The target is an SHSP domain-containing protein from Cylicocyclus nassatus: MAKIVNDDSKLSISLNVKQFKPEELSVNLDGRTLKIEGKQEIKEENAYTVRTFVRQWRLPKKVDVEQLKSTLTEDGHLAVDAPKISKKTSTPRSIEIQKTAPPKENEKLNEH

The starting binder is a 112-residue nanobody: EVQLVESGGGLVQAGGSLRLSCVASGITFGLNHMAWYRQPPGNERDWVATITRSLALYADSVKGRFTVSRDNAKNTLYLQMNSLEPEDTATYYCWDKRNNIWGQGTLVTVSS

A model of the two together, with the target as the first chain:
């Protein structure tokens, strides 16, 4: 179960991956699609098990993917954090000083 | 045959910075799943960070202080280590998951 914080200032995703070793996990971003994957192979004398998962989210445009950070906590959670872009934007500076953008409401993060 | 050679280790004062390099030879597809591990004196090898195709994943103990990056044109993986602490003292190894190979290691000593 993923825990998601998606407010005006940031996006935070936390996924319990306790069953996976760090070397079995990967995090990738393709455009605005964040994909978290795990794959483990367990070989036993008379058994062979493959356990995999894929979790995927489309990140809202306000999320600054250039500052996205991923960590694996000691309690086995993979945490992905990114700030949201709060730009004074493309307002021409030859005319006036940039105003603060109004806060945006939280958007529900869609999982693909 | 794939070979990994780490460099850039040395003695540094607490609070200082170091940049480690891991040069790969014999790789034909780029550095798509690589990791840094470290082995403190007298201890087991601990995972530090992983970089996959587009993003990096960090151990909680190094988040915000260490940054992994990659230059595929030079077949080189980097670990930028900032705000170093004596607990970061270890031999640092790079690991290539695809070929399951390790480099020889580079020693980092952080003095208090």
């Amino acid at each position: 179960m993923a825990k998601i914080v998606n407010d005006d200032s940031k996006l935070s995703i936390s996924l319990n991956v306790k069953q996976f070793k760090p070397e079995e996990l990967s995090v990738n971003l393709d455009g605005r699609t964040l994909k978290i994957e795990g794959k483990q192979e367990i070989k036993e004398e008379n058994a062979y098990t493959v356990r995999t998962f894929v979790r995927q989210w489309r990140l809202p445009k306000k999320v600054d993917v250039e500052q996205l950070k991923s960590t694996l906590t000691e309690d086995g959670h993979l945490a992905v954090d990114a700030p949201k872009i709060s730009k004074k934007t493309s307002t021409p500076r030859s005319i006036e000083i940039q105003k603060t953008a109004p806060p945006k409401e939280n958007e529900k993060l869609n999982e693909h | 045959e794939v070979q990994l050679v780490e460099s850039g280790g040395g003695l540094v004062q607490a609070g200082g910075s170091l940049r480690l390099s891991c040069v790969a030879s014999g790789i034909t597809f780029g550095l798509n799943h690589m990791a840094w591990y470290r082995q403190p004196p007298g201890n087991e090898r601990d995972w530090v960070a992983t970089i996959t195709r587009s993003l990096a994943l960090y151990a909680d103990s190094v988040k915000g202080r260490f940054t992994v990056s990659r230059d595929n044109a030079k077949n080189t993986l980097y670990l930028q280590m900032n705000s170093l602490e004596p607990e970061d003292t270890a031999t640092y190894y790079c690991w290539d998951k695809r070929n399951n190979i390790w480099g020889q290691g580079t020693l980092v000593t952080v003095s208090s």

The site spans a short target helix (P22 to E24), the following strand (L25 to L29), a second strand (S70 to T73), and nearby L68, L78 and D81. The binder meets it mainly through CDR2, with help from CDR3 and the framework. Numbering is sequential along each chain and follows no antibody scheme. Every structure and outcome here is computed, not measured in the laboratory.

Q: The first mutant makes R53G and S54N in CDR2. Both original residues hydrogen-bond to target N28, and S54 also bonds to the L29 backbone. How does its predicted binding stack up against the starting design?

A: It falls behind. G53 and N54 only graze the strand, binder T52 loses its bond to target N28, and binder D60 sits near the like-charged target E74. The lost hydrogen bonds probably matter, though neither change can be blamed alone.

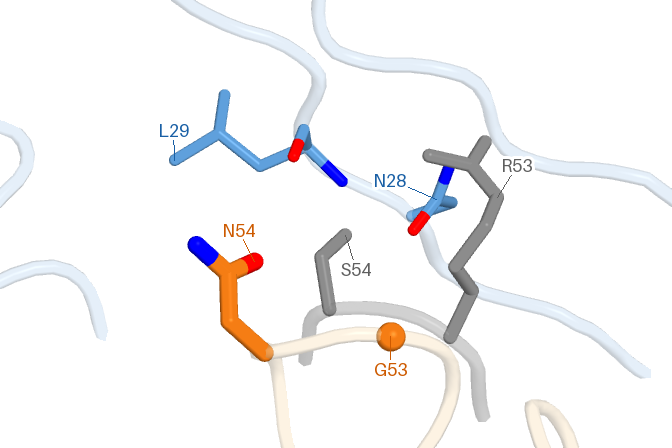
R53G and S54N beside target N28 and L29, with old side chains gray, new ones orange and target residues blue. Only one of the repeated predictions is pictured each time, with dashes for its possible hydrogen bonds; a bond that most other predictions lack is treated as absent in the text.

Q: Binder H33 in CDR1 brushes target S26, Y58 pairs its backbone with S70 and L72, and K97 in CDR3 bonds to the E23 backbone. What is the predicted effect of H33T, Y58L and K97T?

A: Very unfavourable: modelled binding suffers badly. The mutant has no reliable placement on the target, so its contacts cannot tell us why.

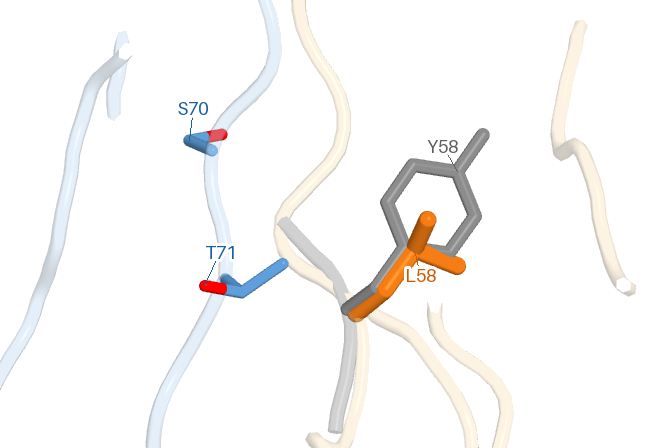
Y58L beside target S70 and T71.

Q: Binder S54 bonds to target N28 and L29, L57 rests against S70 to L72 and L78, and K97 bonds to E23. Do S54F, L57T and K97N tighten or loosen the modelled complex?

A: They loosen it greatly, leaving the binder's position uncertain. Losing a bonding hydroxyl at 54 and putting a polar group among target leucines could both contribute.

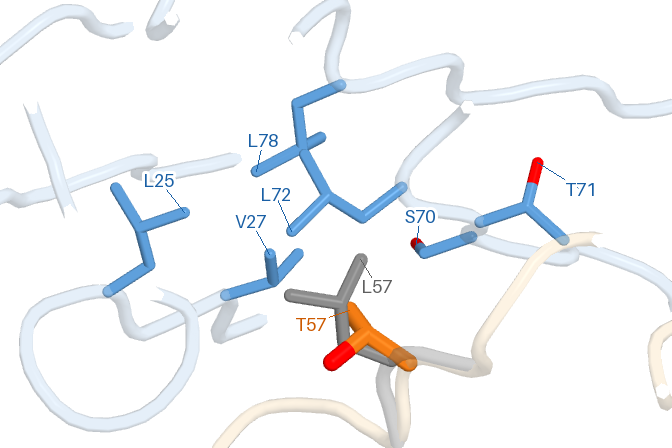
L57T, laid onto the earlier design's pose, near target L25, V27, L72 and L78.

Q: S54R and L57M replace the serine bonded to target N28 and L29 and the leucine lying against S70 to L72 and L78. Does predicted binding go up, go down or stay flat?

A: Down. R54 forms a salt bridge with target E66 and binder H33 settles against S26, but the serine's bonds vanish and M57 keeps only L78. The new charge pair apparently cannot make up for lost contact with both strands.

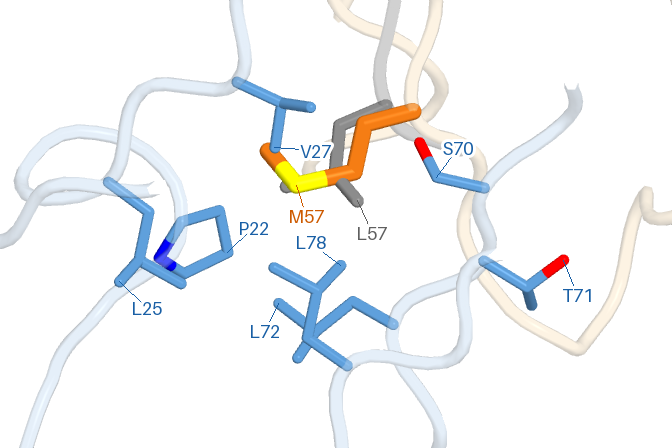
L57M among target L25, V27, S70 to L72 and L78.

Q: Binder L55 lies against target V27 to L29 and L68, Y58 pairs with the S70 and L72 backbone, and A59 skims L72. Would L55Q, Y58Q and A59M leave predicted binding unaffected?

A: No, it drops. All three positions keep their contacts, which therefore do not explain the result. One possibility is that polar glutamine suits the largely hydrophobic surface around position 55 less well than leucine.

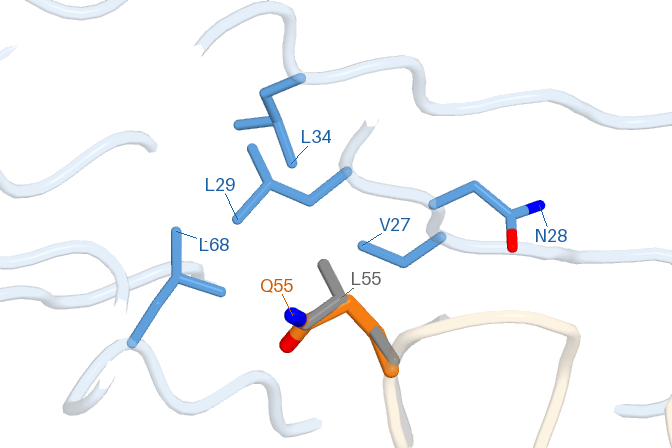
L55Q beside target V27 to L29, L34 and L68.

Q: Binder H33 brushes target S26, T52 bonds to V27 and N28, and S54 bonds to N28 and L29. Do H33V, T52A and S54M sacrifice predicted binding strength?

A: Yes, a great deal, and no dependable pose emerges. The changes remove both hydroxyls facing this strand, which may leave CDR2 poorly anchored.

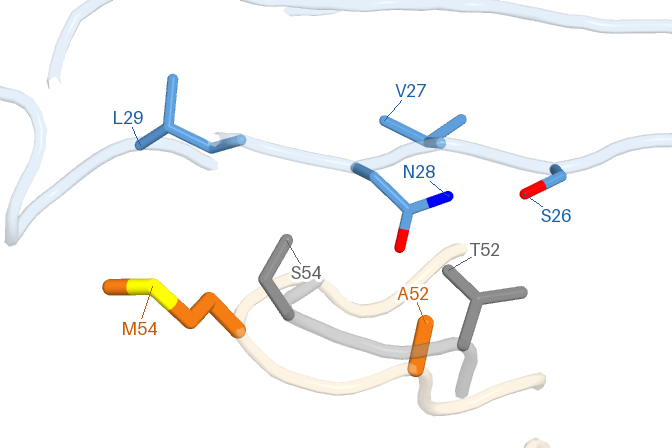
T52A and S54M along target S26 to L29.

Q: Binder T52 touches target S26 and bonds to V27 and N28, L57 meets S70 to L72 and L78, and W95 in CDR3 leans on E23. How does a mutant with T52S, L57F and W95H compare with the best design so far?

A: It trails in predicted binding. S52 keeps only the V27 backbone bond, F57 trades T71 and L72 for L25 and V27, and H95 makes no lasting contact. The smaller side chains at 52 and 95 may give up more than the new ring supplies.

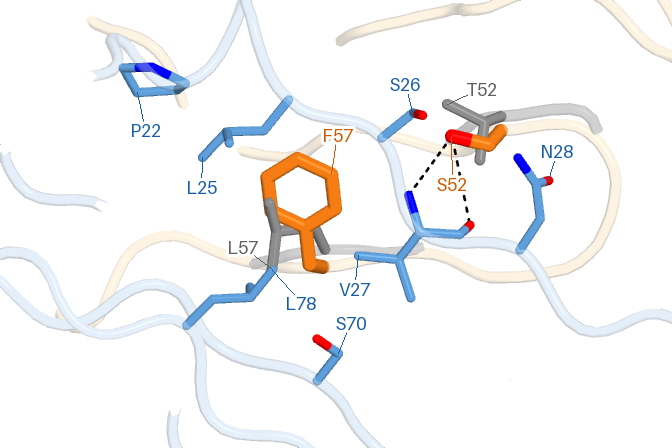
T52S and L57F near target L25 to N28, S70 and L78.

Q: Binder T52 bonds to target V27 and N28, while A59 only just reaches L72. How would you characterise the predicted effect of T52R and A59Y?

A: Strongly unfavourable. R52 bonds to target S26 and Y59 to E74, but the threonine's bonds are gone. Binder R53 also loses its bond to N28, and S54 its bond to L29. Added bulk plausibly shifts CDR2 out of line with the strand.

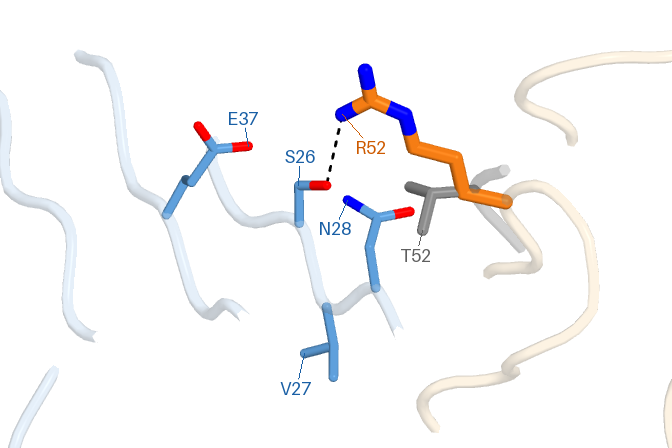
T52R beside target S26 to N28 and E37.

Q: Binder L55 covers target V27 to L29 and L68, and Y58 pairs with the backbone of S70 and L72. Is the computed complex tighter or looser with L55K and Y58D?

A: Much looser, with no trustworthy arrangement of the two proteins. Charged groups are costly to shield from water, so lysine among target valine and leucines is a likely problem, although the aspartate may share the blame.

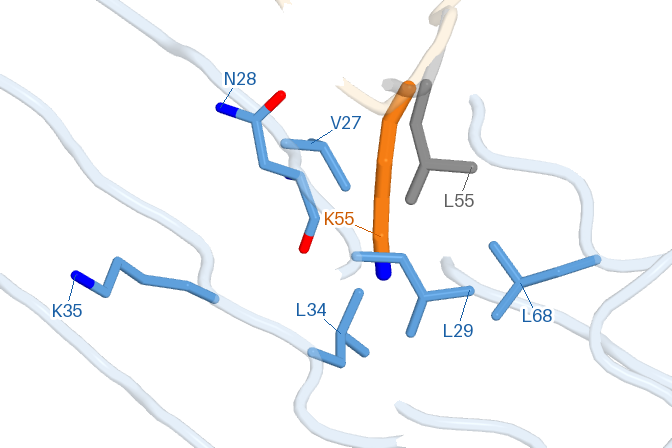
L55K, laid onto the earlier design's pose, near target V27 to L29, K35 and L68.

Q: Binder T50 has no stable target contact, S54 bonds to N28 and L29, and L57 sits against S70 to L72 and L78. Up, down or flat: where do T50S, S54R and L57A take predicted binding?

A: Far down, and the binder cannot be placed with confidence. Alanine probably leaves the hydrophobic space at 57 underfilled, while long arginine is a poor stand-in for serine's close bonds.

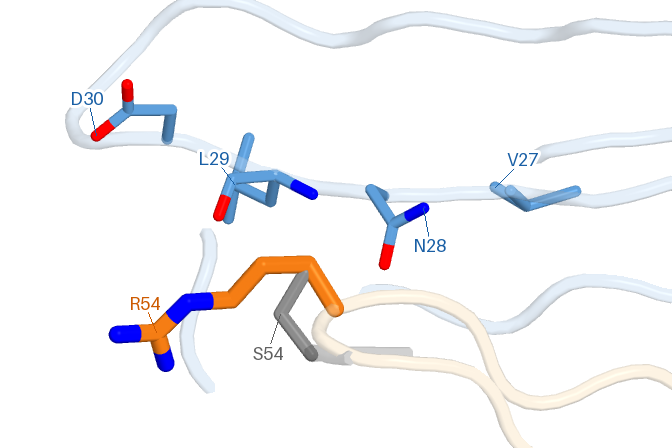
S54R, laid onto the earlier design's pose, beside target V27 to D30.

Q: Binder T52 and S54 together hydrogen-bond along target V27 to L29. Is it true that T52Q and S54V would make no difference to predicted binding?

A: No, it falls sharply. Q52 bonds to the target backbone at L25 and V27, and V54 touches L29 without bonding. Positions 52, 53 and 54 all lose their bonds to target N28. Valine's side chain cannot hydrogen-bond, and the glutamine's new bond seems too little compensation.

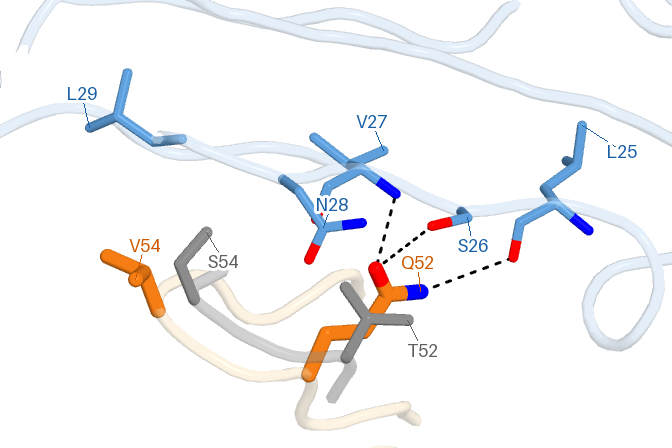
T52Q and S54V along target L25 to L29.

Q: Binder L55 rests on target V27 to L29 and L68, and A56 grazes S70. Do L55P and A56Q cost binding strength in the model?

A: Yes, heavily, and the pose is unresolved. Proline lacks leucine's reach, restricts the backbone and has no amide hydrogen to donate, any of which could hurt beside a strand.

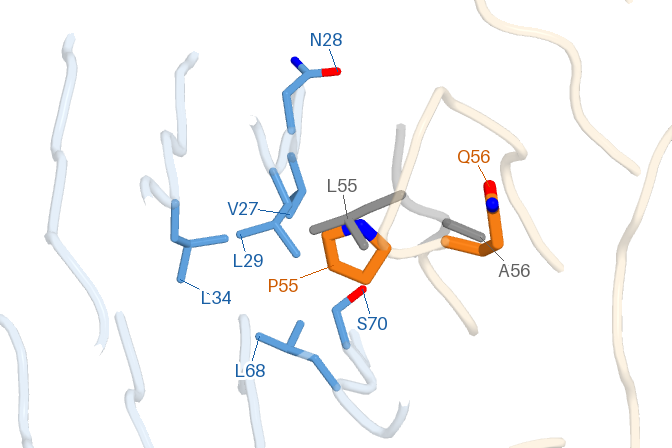
L55P and A56Q near target V27 to L29, L68 and S70.

Q: Binder H33 and A56 lightly touch target S26 and S70 respectively, and L55 covers V27 to L29 and L68. Where does a mutant with H33F, L55F and A56P stand against the best design so far?

A: Far behind in predicted binding, so the starting design remains the base. F33 makes no steady contact and P56 still skims S70. F55 keeps V27 and L68 but leaves N28 and L29 for K69 and S70, suggesting that the ring does not fit where leucine does. The change at 33 may also contribute.

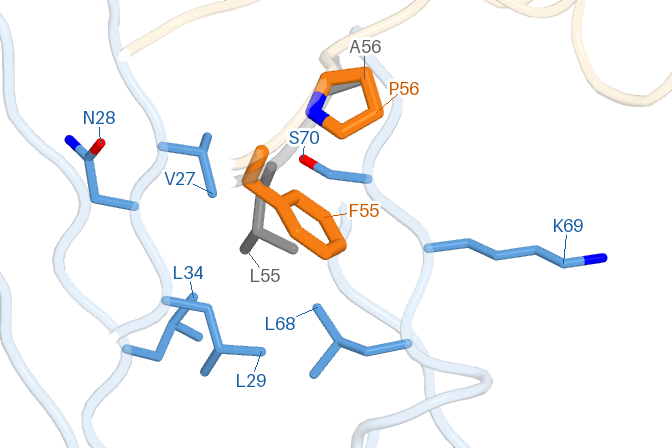
L55F and A56P near target V27 to L29 and L68 to S70.

Q: Binder S54 bonds to target N28 and L29, and L57 contacts S70 to L72 and L78. What effect are S54N and L57I expected to have?

A: A favourable one: predicted binding improves, and both changes carry forward. N54 keeps just the L29 backbone bond. I57 retains leucine's partners and adds target L25 to V27, while binder H33 gains a bond to the E23 backbone. Isoleucine branches closer to the backbone, which may help it span both strands. S54N also appears in the unsuccessful first mutant, but neither change is tested alone.

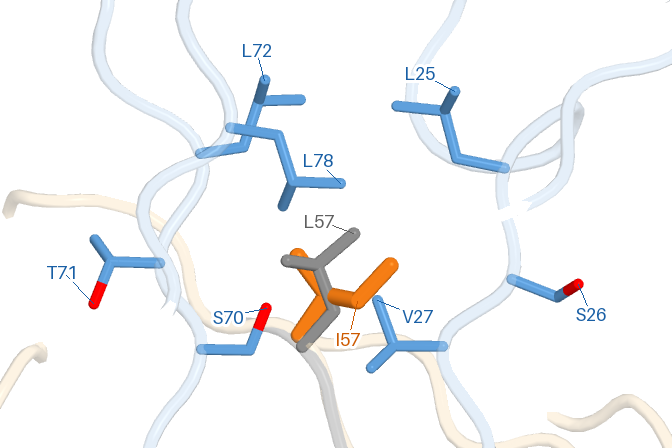
L57I among target L25 to V27, S70 to L72 and L78.

Q: Binder N54 now bonds to the target L29 backbone, Y58 pairs with S70 and L72, and A59 brushes T71 and L72. Do N54H, Y58F and A59S tighten or loosen the modelled complex?

A: They loosen it and are dropped. F58 preserves the backbone pairing and S59 remains marginal, but H54 loses the L29 bond and merely grazes N28. Binder H33 also loses its E23 bond, and I57 its L72 contact. Histidine's ring may be unable to reproduce asparagine's bonding geometry.

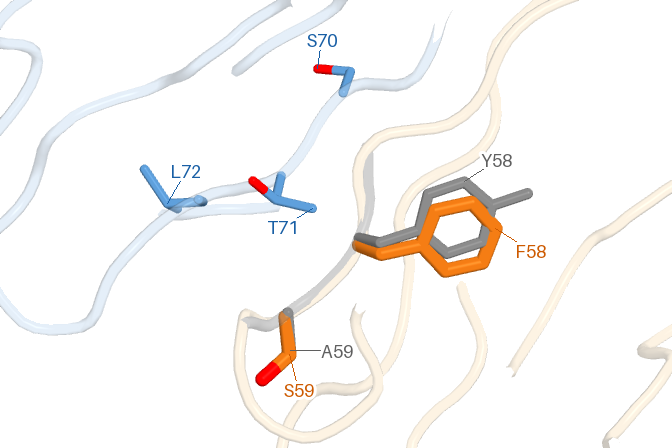
Y58F and A59S beside target S70 to L72, with the old binder laid onto the new pose.

Q: Binder T52 touches target S26 and bonds to V27 and N28, R53 lies on N28 and bonds to it through its own backbone, and A56 skims S70. Do T52N, R53G and A56P send predicted binding up, send it down or leave it flat?

A: Up, and all three join the best design so far. N52 bonds to the target backbone at E23 and L25, while G53 and P56 make only glancing contact. Binder N54 and L55 now pair backbone to backbone with target V27, although L55 leaves N28 and L29 and binder H33 loses its E23 bond.

Flexible glycine and rigid proline may together reshape the loop to fit the strand edge. Each also appears in an earlier, poorer mutant, so their value probably depends on their neighbours.

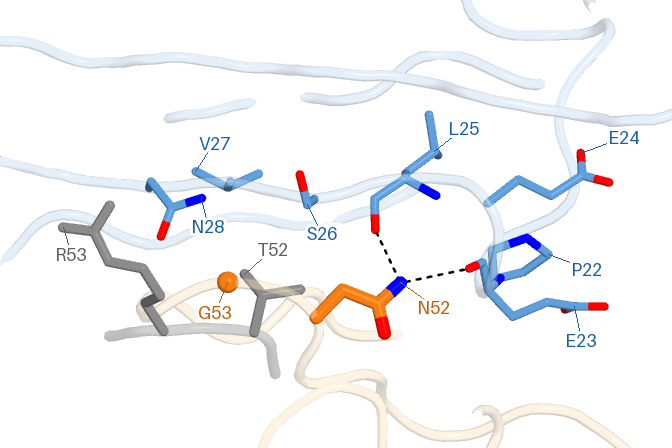
T52N and R53G along target P22 to N28.

Q: Binder N52 bonds to the target E23 and L25 backbone and touches S26, while I57 meets L25, V27, S70, T71 and L78. Would N52S and I57V leave predicted binding as it is?

A: No, it declines, and neither change is kept. S52 still touches S26 but loses both bonds, probably because serine is too short. V57 gives up L25 and picks up L72, so the smaller side chain may also fit less well.

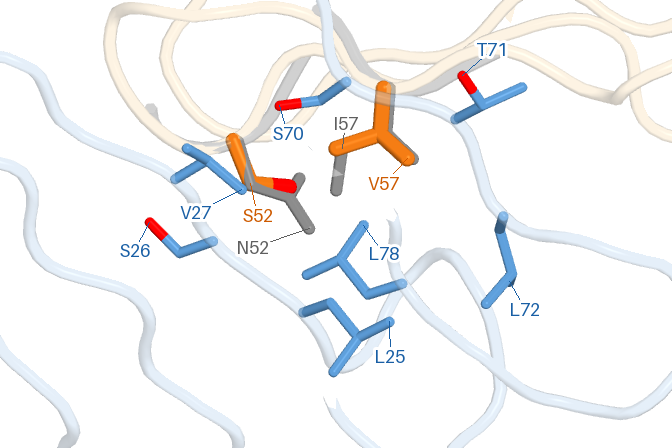
N52S and I57V near target L25 to V27, S70 to L72 and L78.

The best design overall carries T52N, R53G, S54N, A56P and L57I, and is predicted to bind far better than the start, with a confidently modelled interface: EVQLVESGGGLVQAGGSLRLSCVASGITFGLNHMAWYRQPPGNERDWVATINGNLPIYADSVKGRFTVSRDNAKNTLYLQMNSLEPEDTATYYCWDKRNNIWGQGTLVTVSS

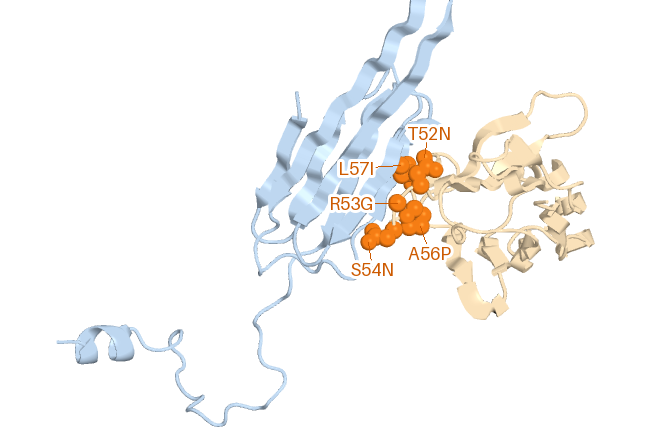
The whole final complex, with the target pale blue, the binder pale orange and side chains that differ from the start as orange spheres.

The predictions favour a binder whose CDR2 hydrogen-bonds to the backbone of both target strands and fills the hydrophobic space between them. Binder positions 54 and 55 pair with target V27, while Y58 and D60 pair with the S70 to L72 strand. Compact polar side chains suit 52 and 54, with asparagine at both in the best combination, alongside glycine at 53 and proline at 56. Medium aliphatic side chains suit the packing positions: leucine at 55 against target V27 and L68, and isoleucine at 57 against L25, V27 and L78. Around this core, binder W47 covers target P22 and L72, K63 touches T71, and W95 and K97 meet E23.

The predictions disfavour mutants with bulky or nonpolar replacements at 52 and 54, with polar, charged, aromatic or proline residues at 55, or with smaller, aromatic or unbranched side chains at 57. No mutant replacing H33, Y58, W95 or K97 comes out ahead. Because every mutant combines changes, these preferences are best read as applying to the loop as a whole.